# Side-chain choices for a nanobody against antitoxin YwqK

The nanobody covers a mixed surface on YwqK, an antitoxin from Burkholderia. Strands present charged and nonpolar side chains close together, neighboring loops offer aromatic rings and exposed backbone, and a helix adds a glutamine and a phenylalanine.

Target sequence: MNREAPMSDLTYKSNGLTYLGATPFSGVAYSENEMGVREEETSYVDGLRCGLSREWNDDGTLVKEAMYSWDVFHGAARTWHDNGQLERDGEYEYGIALHEKLWDEQGNLLSDYVLSKDDGQYEFLEKLRQIYRGGKNVGDDESEPAQT

Starting nanobody: QVQLVESGGGLVQAGGSLRLSCAASGSVLKHLDVGWYRQAPGKQRELVAAINTRGRTKYADSVKGRFTISRGNAKNTVYLQMNSLSVEDTAVYYCAAQRFEGGFFLFFEELVDYWGQGTQVTVSS

Computed backbone of the complex, before any changes:
């Protein structure tokens, strides 16, 4: 049974973790507006956003859908302006954007970003990739050659 | 293109207060981690304060208790409230923003995607 908790029962502490009482929360956190309409659903593991996060505005229109791991974007992330126009569309790895587009409320493209080797974040991303490949569990498929 | 615009700098007497503001074209700042850097003449640029998209904050030891970083109601503007100013706070203050959205709150220059032009803060004795 998935644990669900209203966000009003949770506390985001200065250590960066979200708690239910004294325990880092695992499960689905949700909030609702005063009319009972769902505002947010976000999955947590051990006090960190991990998995799907969705947010809606007051009329029930989806305004955010994003994948998280360890409280950072990991996977696809999309947001929409309150008027329903796309606001952000991106793909992320360990919080670093691989590509990302941003639009204003009129649908004009404000930014079309693609990670390049000239970005300082490229080297940082490569280090994170190496750590995760080198940090695989001992019982995992360690017979495969590591690739850069 | 995304551009950051600072405002609120100026001349102030020691002990006084200023509030800096940072905004971006198009309502994109609410999706970015934002920080304030400062650079005094002859010194390296240093992080003063930062705020992530979830409202978690970080401060340099030299400004703790005196400076407060916050977001406006719609999260499209970031403020730096600077109280109890001293001559050592004299610097050009830069707004910085990054696409890296993280609860671990990694905020350092290599991750900064956008820089403002800077606003001068001068504290007279």
């Amino acid at each position: 049974m998935n644990r669900e908790a209203p966000m009003s029962d949770l506390t985001y502490k200065s250590n960066g973790l979200t708690y239910l009482g004294a325990t880092p929360f695992s499960g689905v956190a949700y909030s609702e507006n005063e009319m009972g309409v769902r505002e947010e659903e976000t999955s947590y593991v051990d006090g960190l956003r991990c998995g799907l996060s969705r947010e809606w505005n007051d009329d029930g229109t989806l305004v955010k859908e994003a994948m998280y791991s360890w409280d950072v974007f990991h996977g696809a992330a999309r947001t929409w302006h309150d008027n329903g126009q796309l606001e952000r569309d991106g793909e992320y790895e360990y919080g670093i954007a691989l590509h990302e587009k941003l639009w204003d409320e009129q649908g004009n493209l404000l930014s079309d970003y693609v990670l390049s080797k000239d970005d300082g974040q490229y080297e940082f991303l490569e280090k994170l990739r190496q750590i995760y490949r080198g940090g695989k569990n001992v019982g995992d498929d360690e017979s495969e050659p590591a690739q850069t | 293109q995304v551009q950051l615009v600072e405002s609120g700098g100026g001349l102030v007497q020691a002990g006084g207060s200023l509030r800096l503001s940072c905004a971006a074209s198009g309502s994109v700042l609410k999706h970015l981690d934002v920080g304030w850097y400062r650079q005094a003449p002859g010194k390296q640029r240093e992080l003063v304060a930062a705020i992530n998209t979830r409202g978690r904050t970080k401060y340099a030891d030299s400004v703790k208790g005196r400076f407060t970083i916050s977001r406006g109601n719609a999260k499209n503007t970031v403020y730096l409230q600077m109280n109890s100013l001293s001559v050592e706070d004299t610097a050009v203050y830069y707004c910085a923003a990054q696409r890296f959205e993280g609860g671990f709150f990694l905020f350092f220059e290599e991750l900064v995607d956008y820089w403002g032009q800077g606003t001068q803060v001068t504290v007279s004795s």

Numbering is sequential along each chain, with no antibody scheme. All structures and binding effects described here are computed, and none is measured.

In the starting design, the binder's CDR3 reaches from the target loop around Val72, across the strand residue Glu100, to Gln121 and Phe124 in the helix. CDR1 lies by target Glu87 and Leu102, and CDR2 by target Tyr12. Each mutant is compared with the parent, meaning the best design up to that point.

## CDR2 and the aromatic residues of CDR3

R56N, in CDR2, leaves predicted binding about the same. The binder's Arg56 rests against target Tyr12 and hydrogen-bonds to the backbone of target Ser14, while the shorter Asn makes no lasting contact. Elsewhere, binder Tyr114 gains a hydrogen bond to target Ser111, and binder Phe104 leaves target Trp70. Either the arginine contributes little or these changes offset each other. The parent stays.

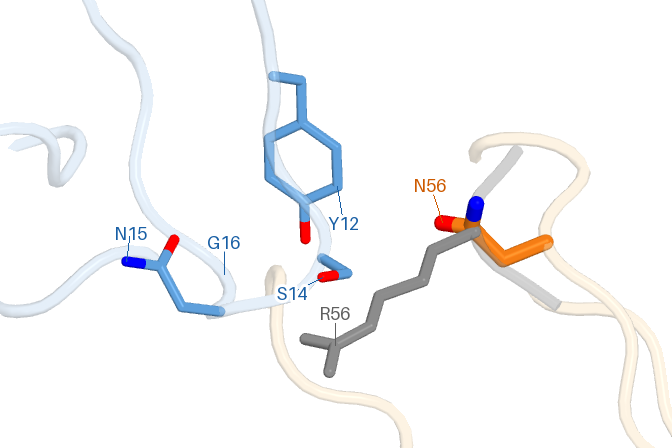
R56N is shown with the old side chain in gray, the new one in orange, and target Tyr12, Ser14, Asn15 and Gly16 in blue. Throughout, dashed lines are the polar contacts of just the one model drawn; the description keeps to bonds found in a majority of the models.

F104I, in CDR3, is expected to make little difference. The binder's phenyl ring lies against target Trp70, and the smaller, branched Ile finds no consistent partner. That ring-to-ring contact therefore seems dispensable in this parent. Phe104 is retained.

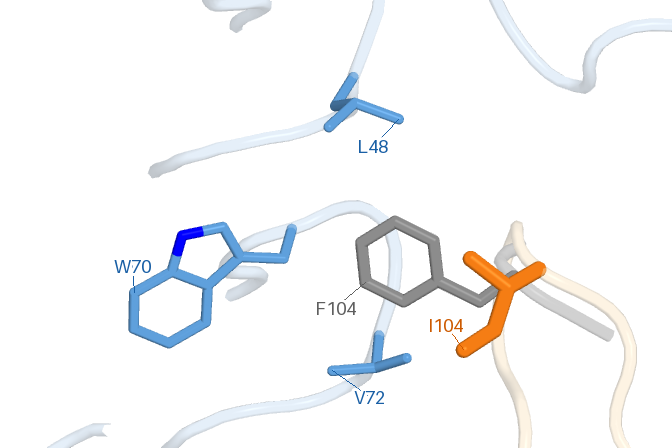
F104I is shown with target Leu48, Trp70 and Val72.

With F100Y, also in CDR3, predicted binding is essentially unchanged. Either ring sits on target Val72, Gly95 and Ile96, so the site appears to accept a hydroxyl without rewarding it. The mutant also loses the contacts of binder Arg99 with target Ala97 and binder Phe104 with target Trp70, at no evident cost. It is not carried forward.

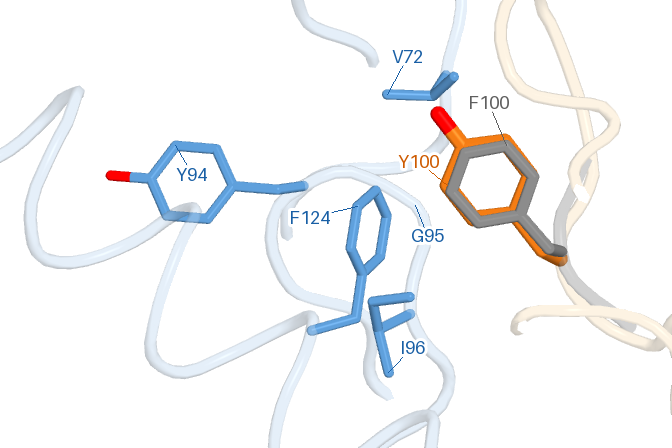
F100Y appears beside target Val72, Tyr94, Gly95, Ile96 and Phe124.

R56M, back in CDR2, is expected to help. Met keeps the contact with target Tyr12 and packs against target Ser14, where Arg offered a hydrogen bond to the backbone. Binder Asn52 gains a hydrogen bond to target Tyr12, while binder Arg99 loses touch with target Ala97. A plausible reading is that a long, flexible, uncharged side chain suits this aromatic patch: Asn also removes the charge, but lacks the reach. This mutant becomes the parent.

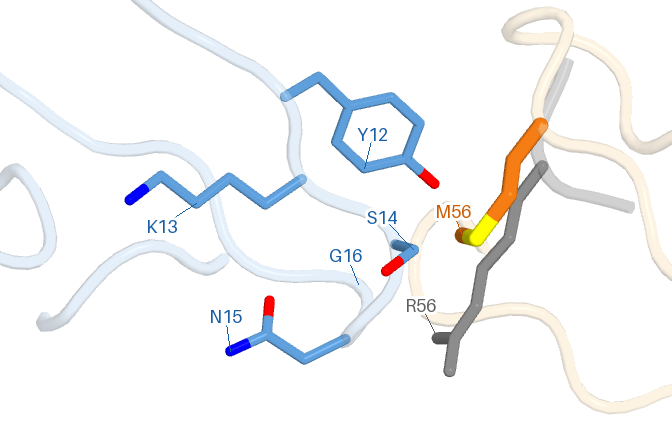
R56M is drawn with the target stretch from Tyr12 to Gly16.

## The CDR1 and CDR2 flanks

G26D, in CDR1, gives weaker predicted binding. Both Gly and Asp only graze target Leu110, and the one contact lost is in another loop, a hydrogen bond that the parent's Arg54 makes to target Tyr44. The local contacts do not explain the result, though glycine's backbone freedom may matter to the loop. Gly26 stays.

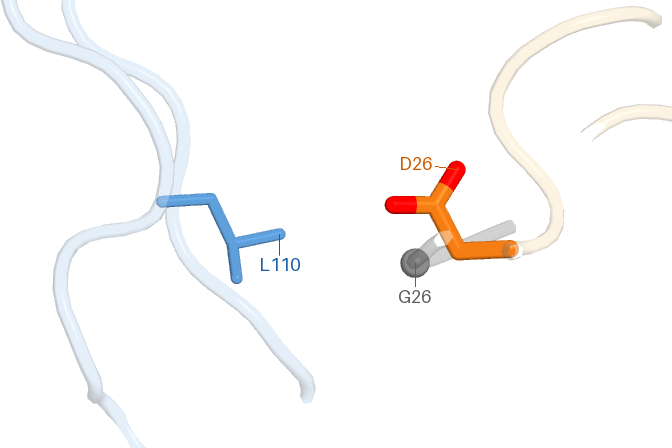
G26D is shown near target Leu110.

R54T, in CDR2, is expected to hurt. The parent's Arg54 lies against target Tyr12, hydrogen-bonds to target Tyr44 and forms a salt bridge with target Asp71, although it also sits near the positive charge of target Arg49. Thr holds none of these contacts, and binder Asn52 and Met56 lose their links to target Tyr12 and Ser14, respectively. New contacts from binder Val28, His31 and Arg99 to the target strands apparently fail to compensate. In this pose, arginine's reach and charge pairing seem to outweigh the repulsion, and it is kept.

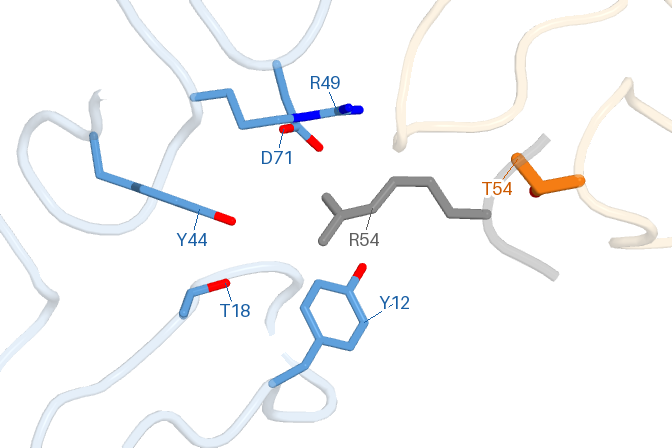
R54T is drawn among target Tyr12, Thr18, Tyr44, Arg49 and Asp71.

## CDR3 along the target helix

Predicted binding is weaker with L111N. The binder's Leu111 packs against target Phe124 and uses its backbone to hydrogen-bond to target Gln121. Asn preserves both interactions and also leans on Gln121, but it places a polar amide beside an aromatic ring, where shedding water may be costly.

Other parts of the interface change too. Binder Glu101 gains a backbone hydrogen bond with target Phe73, while binder Asn52, Met56 and Gly103 lose contacts with target Tyr12, Ser14 and Asp71, respectively. The cause may therefore extend beyond the mutated site. The mutation is dropped.

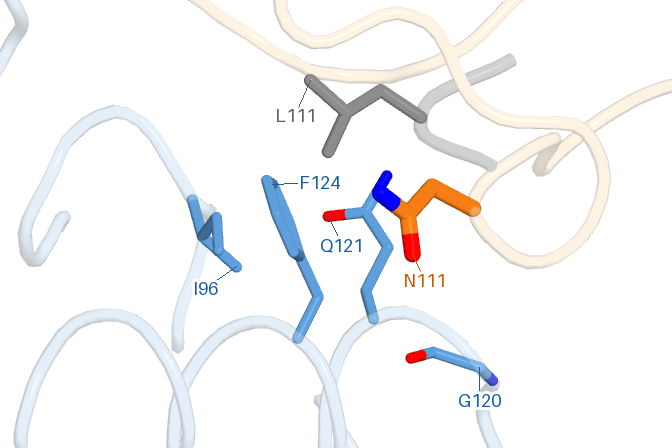
L111N appears with target Ile96, Gly120, Gln121 and Phe124.

E110D is expected to hurt. The binder's Glu110 only brushes target Gln121, and Asp, with the same charge on a shorter side chain, only brushes target Gly120. Binder Glu101 again gains its backbone bond with target Phe73, while CDR2 loses contacts with target Tyr12, Ser14 and Tyr44. Nothing at the mutated position accounts for the outcome, so the effect may be indirect. The parent keeps Glu110.

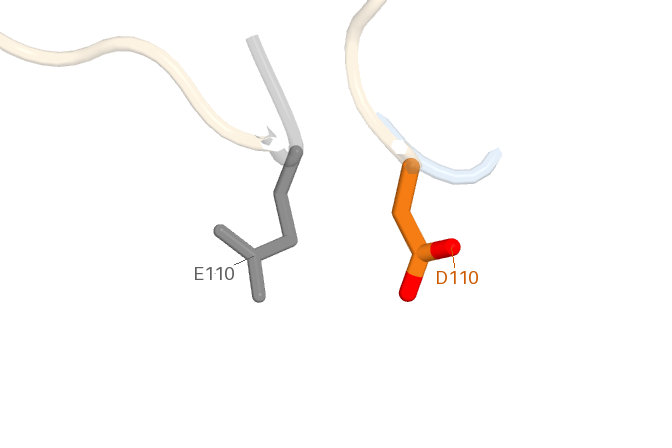
E110D is shown with no target residue close enough to draw.

D113N makes predicted binding stronger. The binder's Asp113 hydrogen-bonds to target Gln121, whereas Asn bonds to both Gln121 and Tyr113 of the target. An amide can donate as well as accept hydrogen bonds, and losing the negative charge may be useful near target Asp119.

The pose also shifts. Binder Arg99 gains hydrogen bonds to target Ser111 and, through its backbone, to target Gln121, and binder His31 settles onto target Leu102. Meanwhile, binder Asn52 and Arg54 give up contacts with target Tyr12, and Arg54 also lets go of target Tyr44. The benefit may come from this whole rearrangement. The new parent carries R56M and D113N.

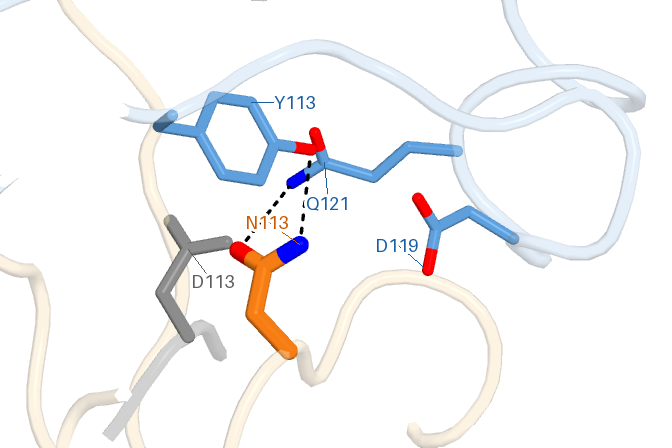
D113N is shown beside target Tyr113, Asp119 and Gln121.

L111T is expected to help. Thr keeps the backbone hydrogen bond to target Gln121 and the packing against target Phe124, but drops the packing against Gln121 that Leu has in this parent. No new contact explains the gain. Perhaps a compact side chain fits more easily beside the helix while still offering the ring a methyl group, which Asn lacks. Asn was tried before the pose shifted, however, so the comparison is imperfect. L111T joins the parent.

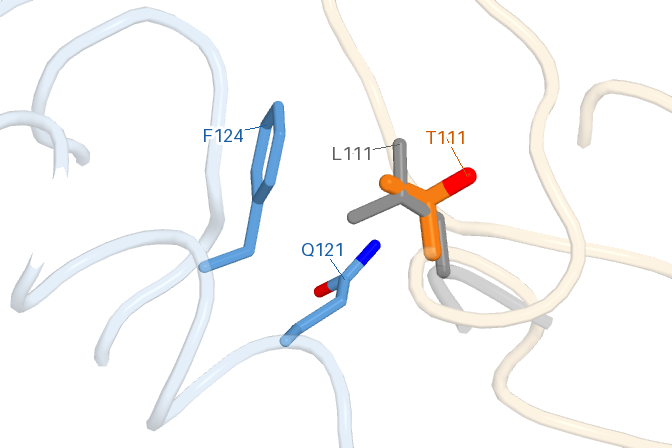
L111T is drawn with target Gln121 and Phe124.

## The CDR1 edge and the middle of CDR3

S27G, in CDR1, has no appreciable effect on predicted binding. The binder's Ser27 hydrogen-bonds to target Glu105 in the starting design, but in this parent it merely skims target Leu110. Gly makes no persistent contact, and there seems to be little to lose. Ser27 remains.

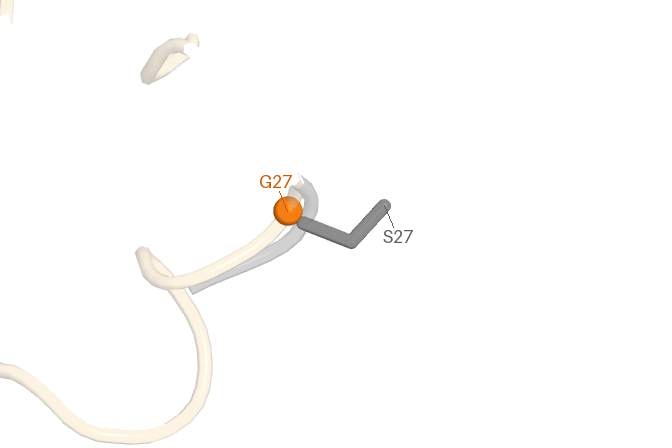
S27G is shown without target residues, as none lies near enough.

With F104L, in CDR3, predicted binding is weaker. The parent's Phe104 now rests on target Val72, while Leu loses that contact and hardly reaches target Asp71. Ile was tolerated here in an earlier parent, where the ring lay on target Trp70. The ring's value may thus depend on the pose, although the different shapes of Ile and Leu could also matter. Phe104 stays.

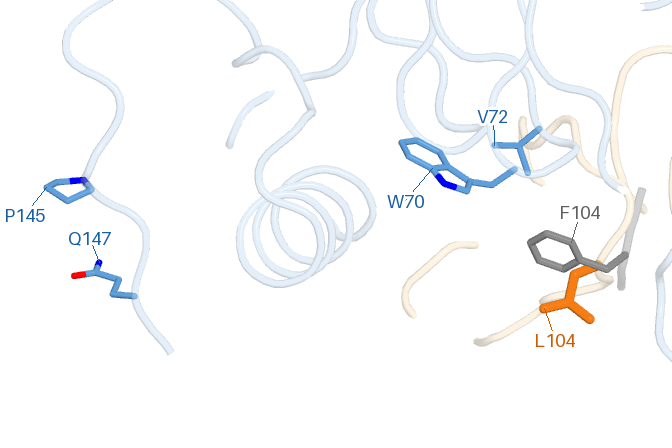
F104L appears with target Trp70, Val72, Pro145 and Gln147.

F100T is expected to hurt badly. The binder's Phe100 covers target Val72 and Gly95, whereas Thr makes only glancing contact with target Phe73, Arg88, Tyr92 and Gly95. Both neighbors suffer: binder Arg99 loses its backbone hydrogen bond to target Gln121, and binder Glu101 loses its salt bridge with target Arg88. Binder Thr111 gains some packing against target Gln121. Since Tyr was tolerated, the position probably needs a broad ring to fill the space over the target's glycine and steady the loop. The parent is unchanged.

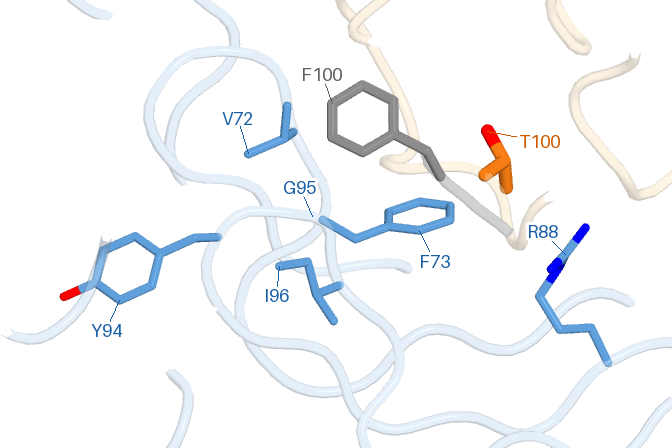
F100T is drawn among target Val72, Phe73, Arg88, Tyr94, Gly95 and Ile96.

G102E makes predicted binding much weaker. The binder's Gly102 lightly touches target Arg49, Asp71 and Val72. Glu presses against Val72, and binder Phe104 loses its own contact there, while binder Phe100 picks up target Ile96. The larger side chain may crowd out Phe104, bring a negative charge too near target Asp71, or strain a turn that suits glycine. This mutant cannot separate those possibilities. Gly102 is kept.

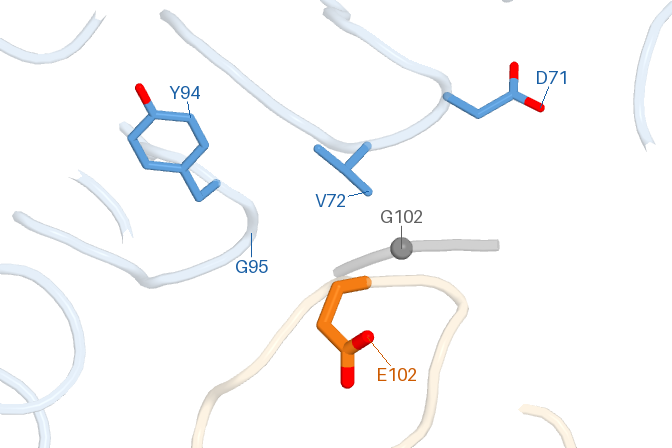
G102E is shown with target Asp71, Val72, Tyr94 and Gly95.

## The base of CDR3 and the target strands

Y114F is expected to hurt a great deal. The binder's Tyr114 has only marginal contact with target Tyr113, while Phe packs against it, so the contacts do not explain the loss. The hydroxyl might support the nanobody's own loop structure or favor a different ring position, but that is conjecture. The parent retains Tyr114.

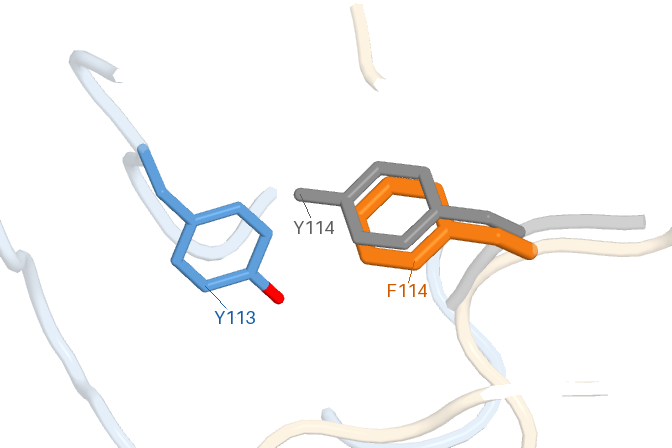
Y114F is drawn next to target Tyr113.

For R99T, predicted binding is far weaker. The binder's Arg99 forms a salt bridge with target Glu100, hydrogen-bonds to target Ser111 and lies along target Tyr113. Thr keeps only the backbone hydrogen bond to target Gln121. The site appears to use both the length and the charged tip of arginine, and a short neutral residue supplies neither. Arg99 stays.

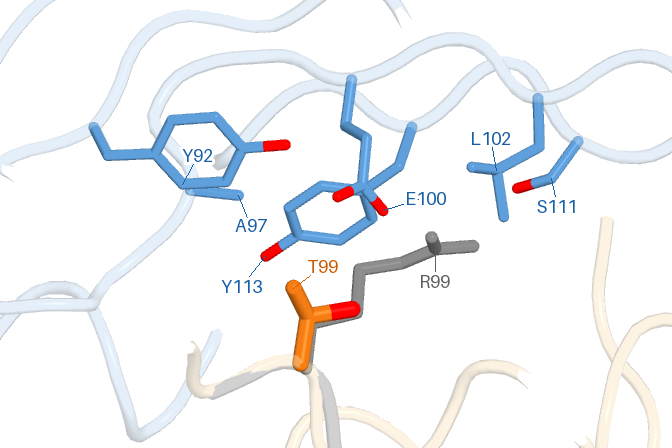
R99T appears with target Tyr92, Ala97, Glu100, Leu102, Ser111 and Tyr113.

## The interface as a whole

The best design in the series carries R56M, D113N and L111T. Its predicted binding is much stronger than that of the starting nanobody, and its interface is modelled with confidence.

Final nanobody: QVQLVESGGGLVQAGGSLRLSCAASGSVLKHLDVGWYRQAPGKQRELVAAINTRGMTKYADSVKGRFTISRGNAKNTVYLQMNSLSVEDTAVYYCAAQRFEGGFFLFFEETVNYWGQGTQVTVSS

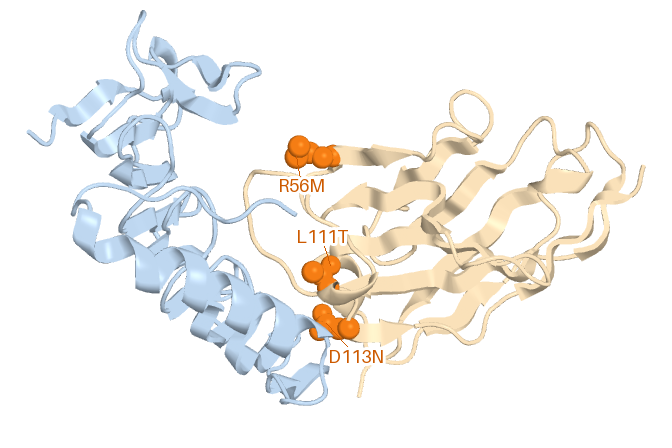
The whole final complex is shown with the target in pale blue, the binder in pale orange, and the side chains that differ from the start as orange spheres.

The predictions favor a binder whose CDR3 carries the interface. They call for a long, positive Arg99 facing target Glu100, an aromatic ring at binder position 100 over target Val72 and Gly95, and glycine at binder position 102. In the final pose, they also prefer binder Phe104 on target Val72. Binder Glu101 pairs with target Arg88, Gly103 bonds to the backbone of target Asp71, and Leu106 meets target Phe124, though no mutant tests these three.

Beside the target helix, the predictions favor a compact Thr111 against target Phe124 and a neutral Asn113 bridging target Tyr113 and Gln121. In CDR2 they favor Met56 and Arg54, with the caveat that both were tested before the pose shifted and neither holds a steady favorable contact in the final model.

Above all, the predictions argue against short side chains at binder positions 99 and 100, a large acidic one at 102, and removing the hydroxyl of Tyr114. They also disfavor Asp at binder positions 26 and 110, Thr at 54, Leu at 104 and Asn at 111. Added contact alone is a poor guide on this surface, since G102E and Y114F both gain packing at the mutated residue and both make predicted binding much weaker.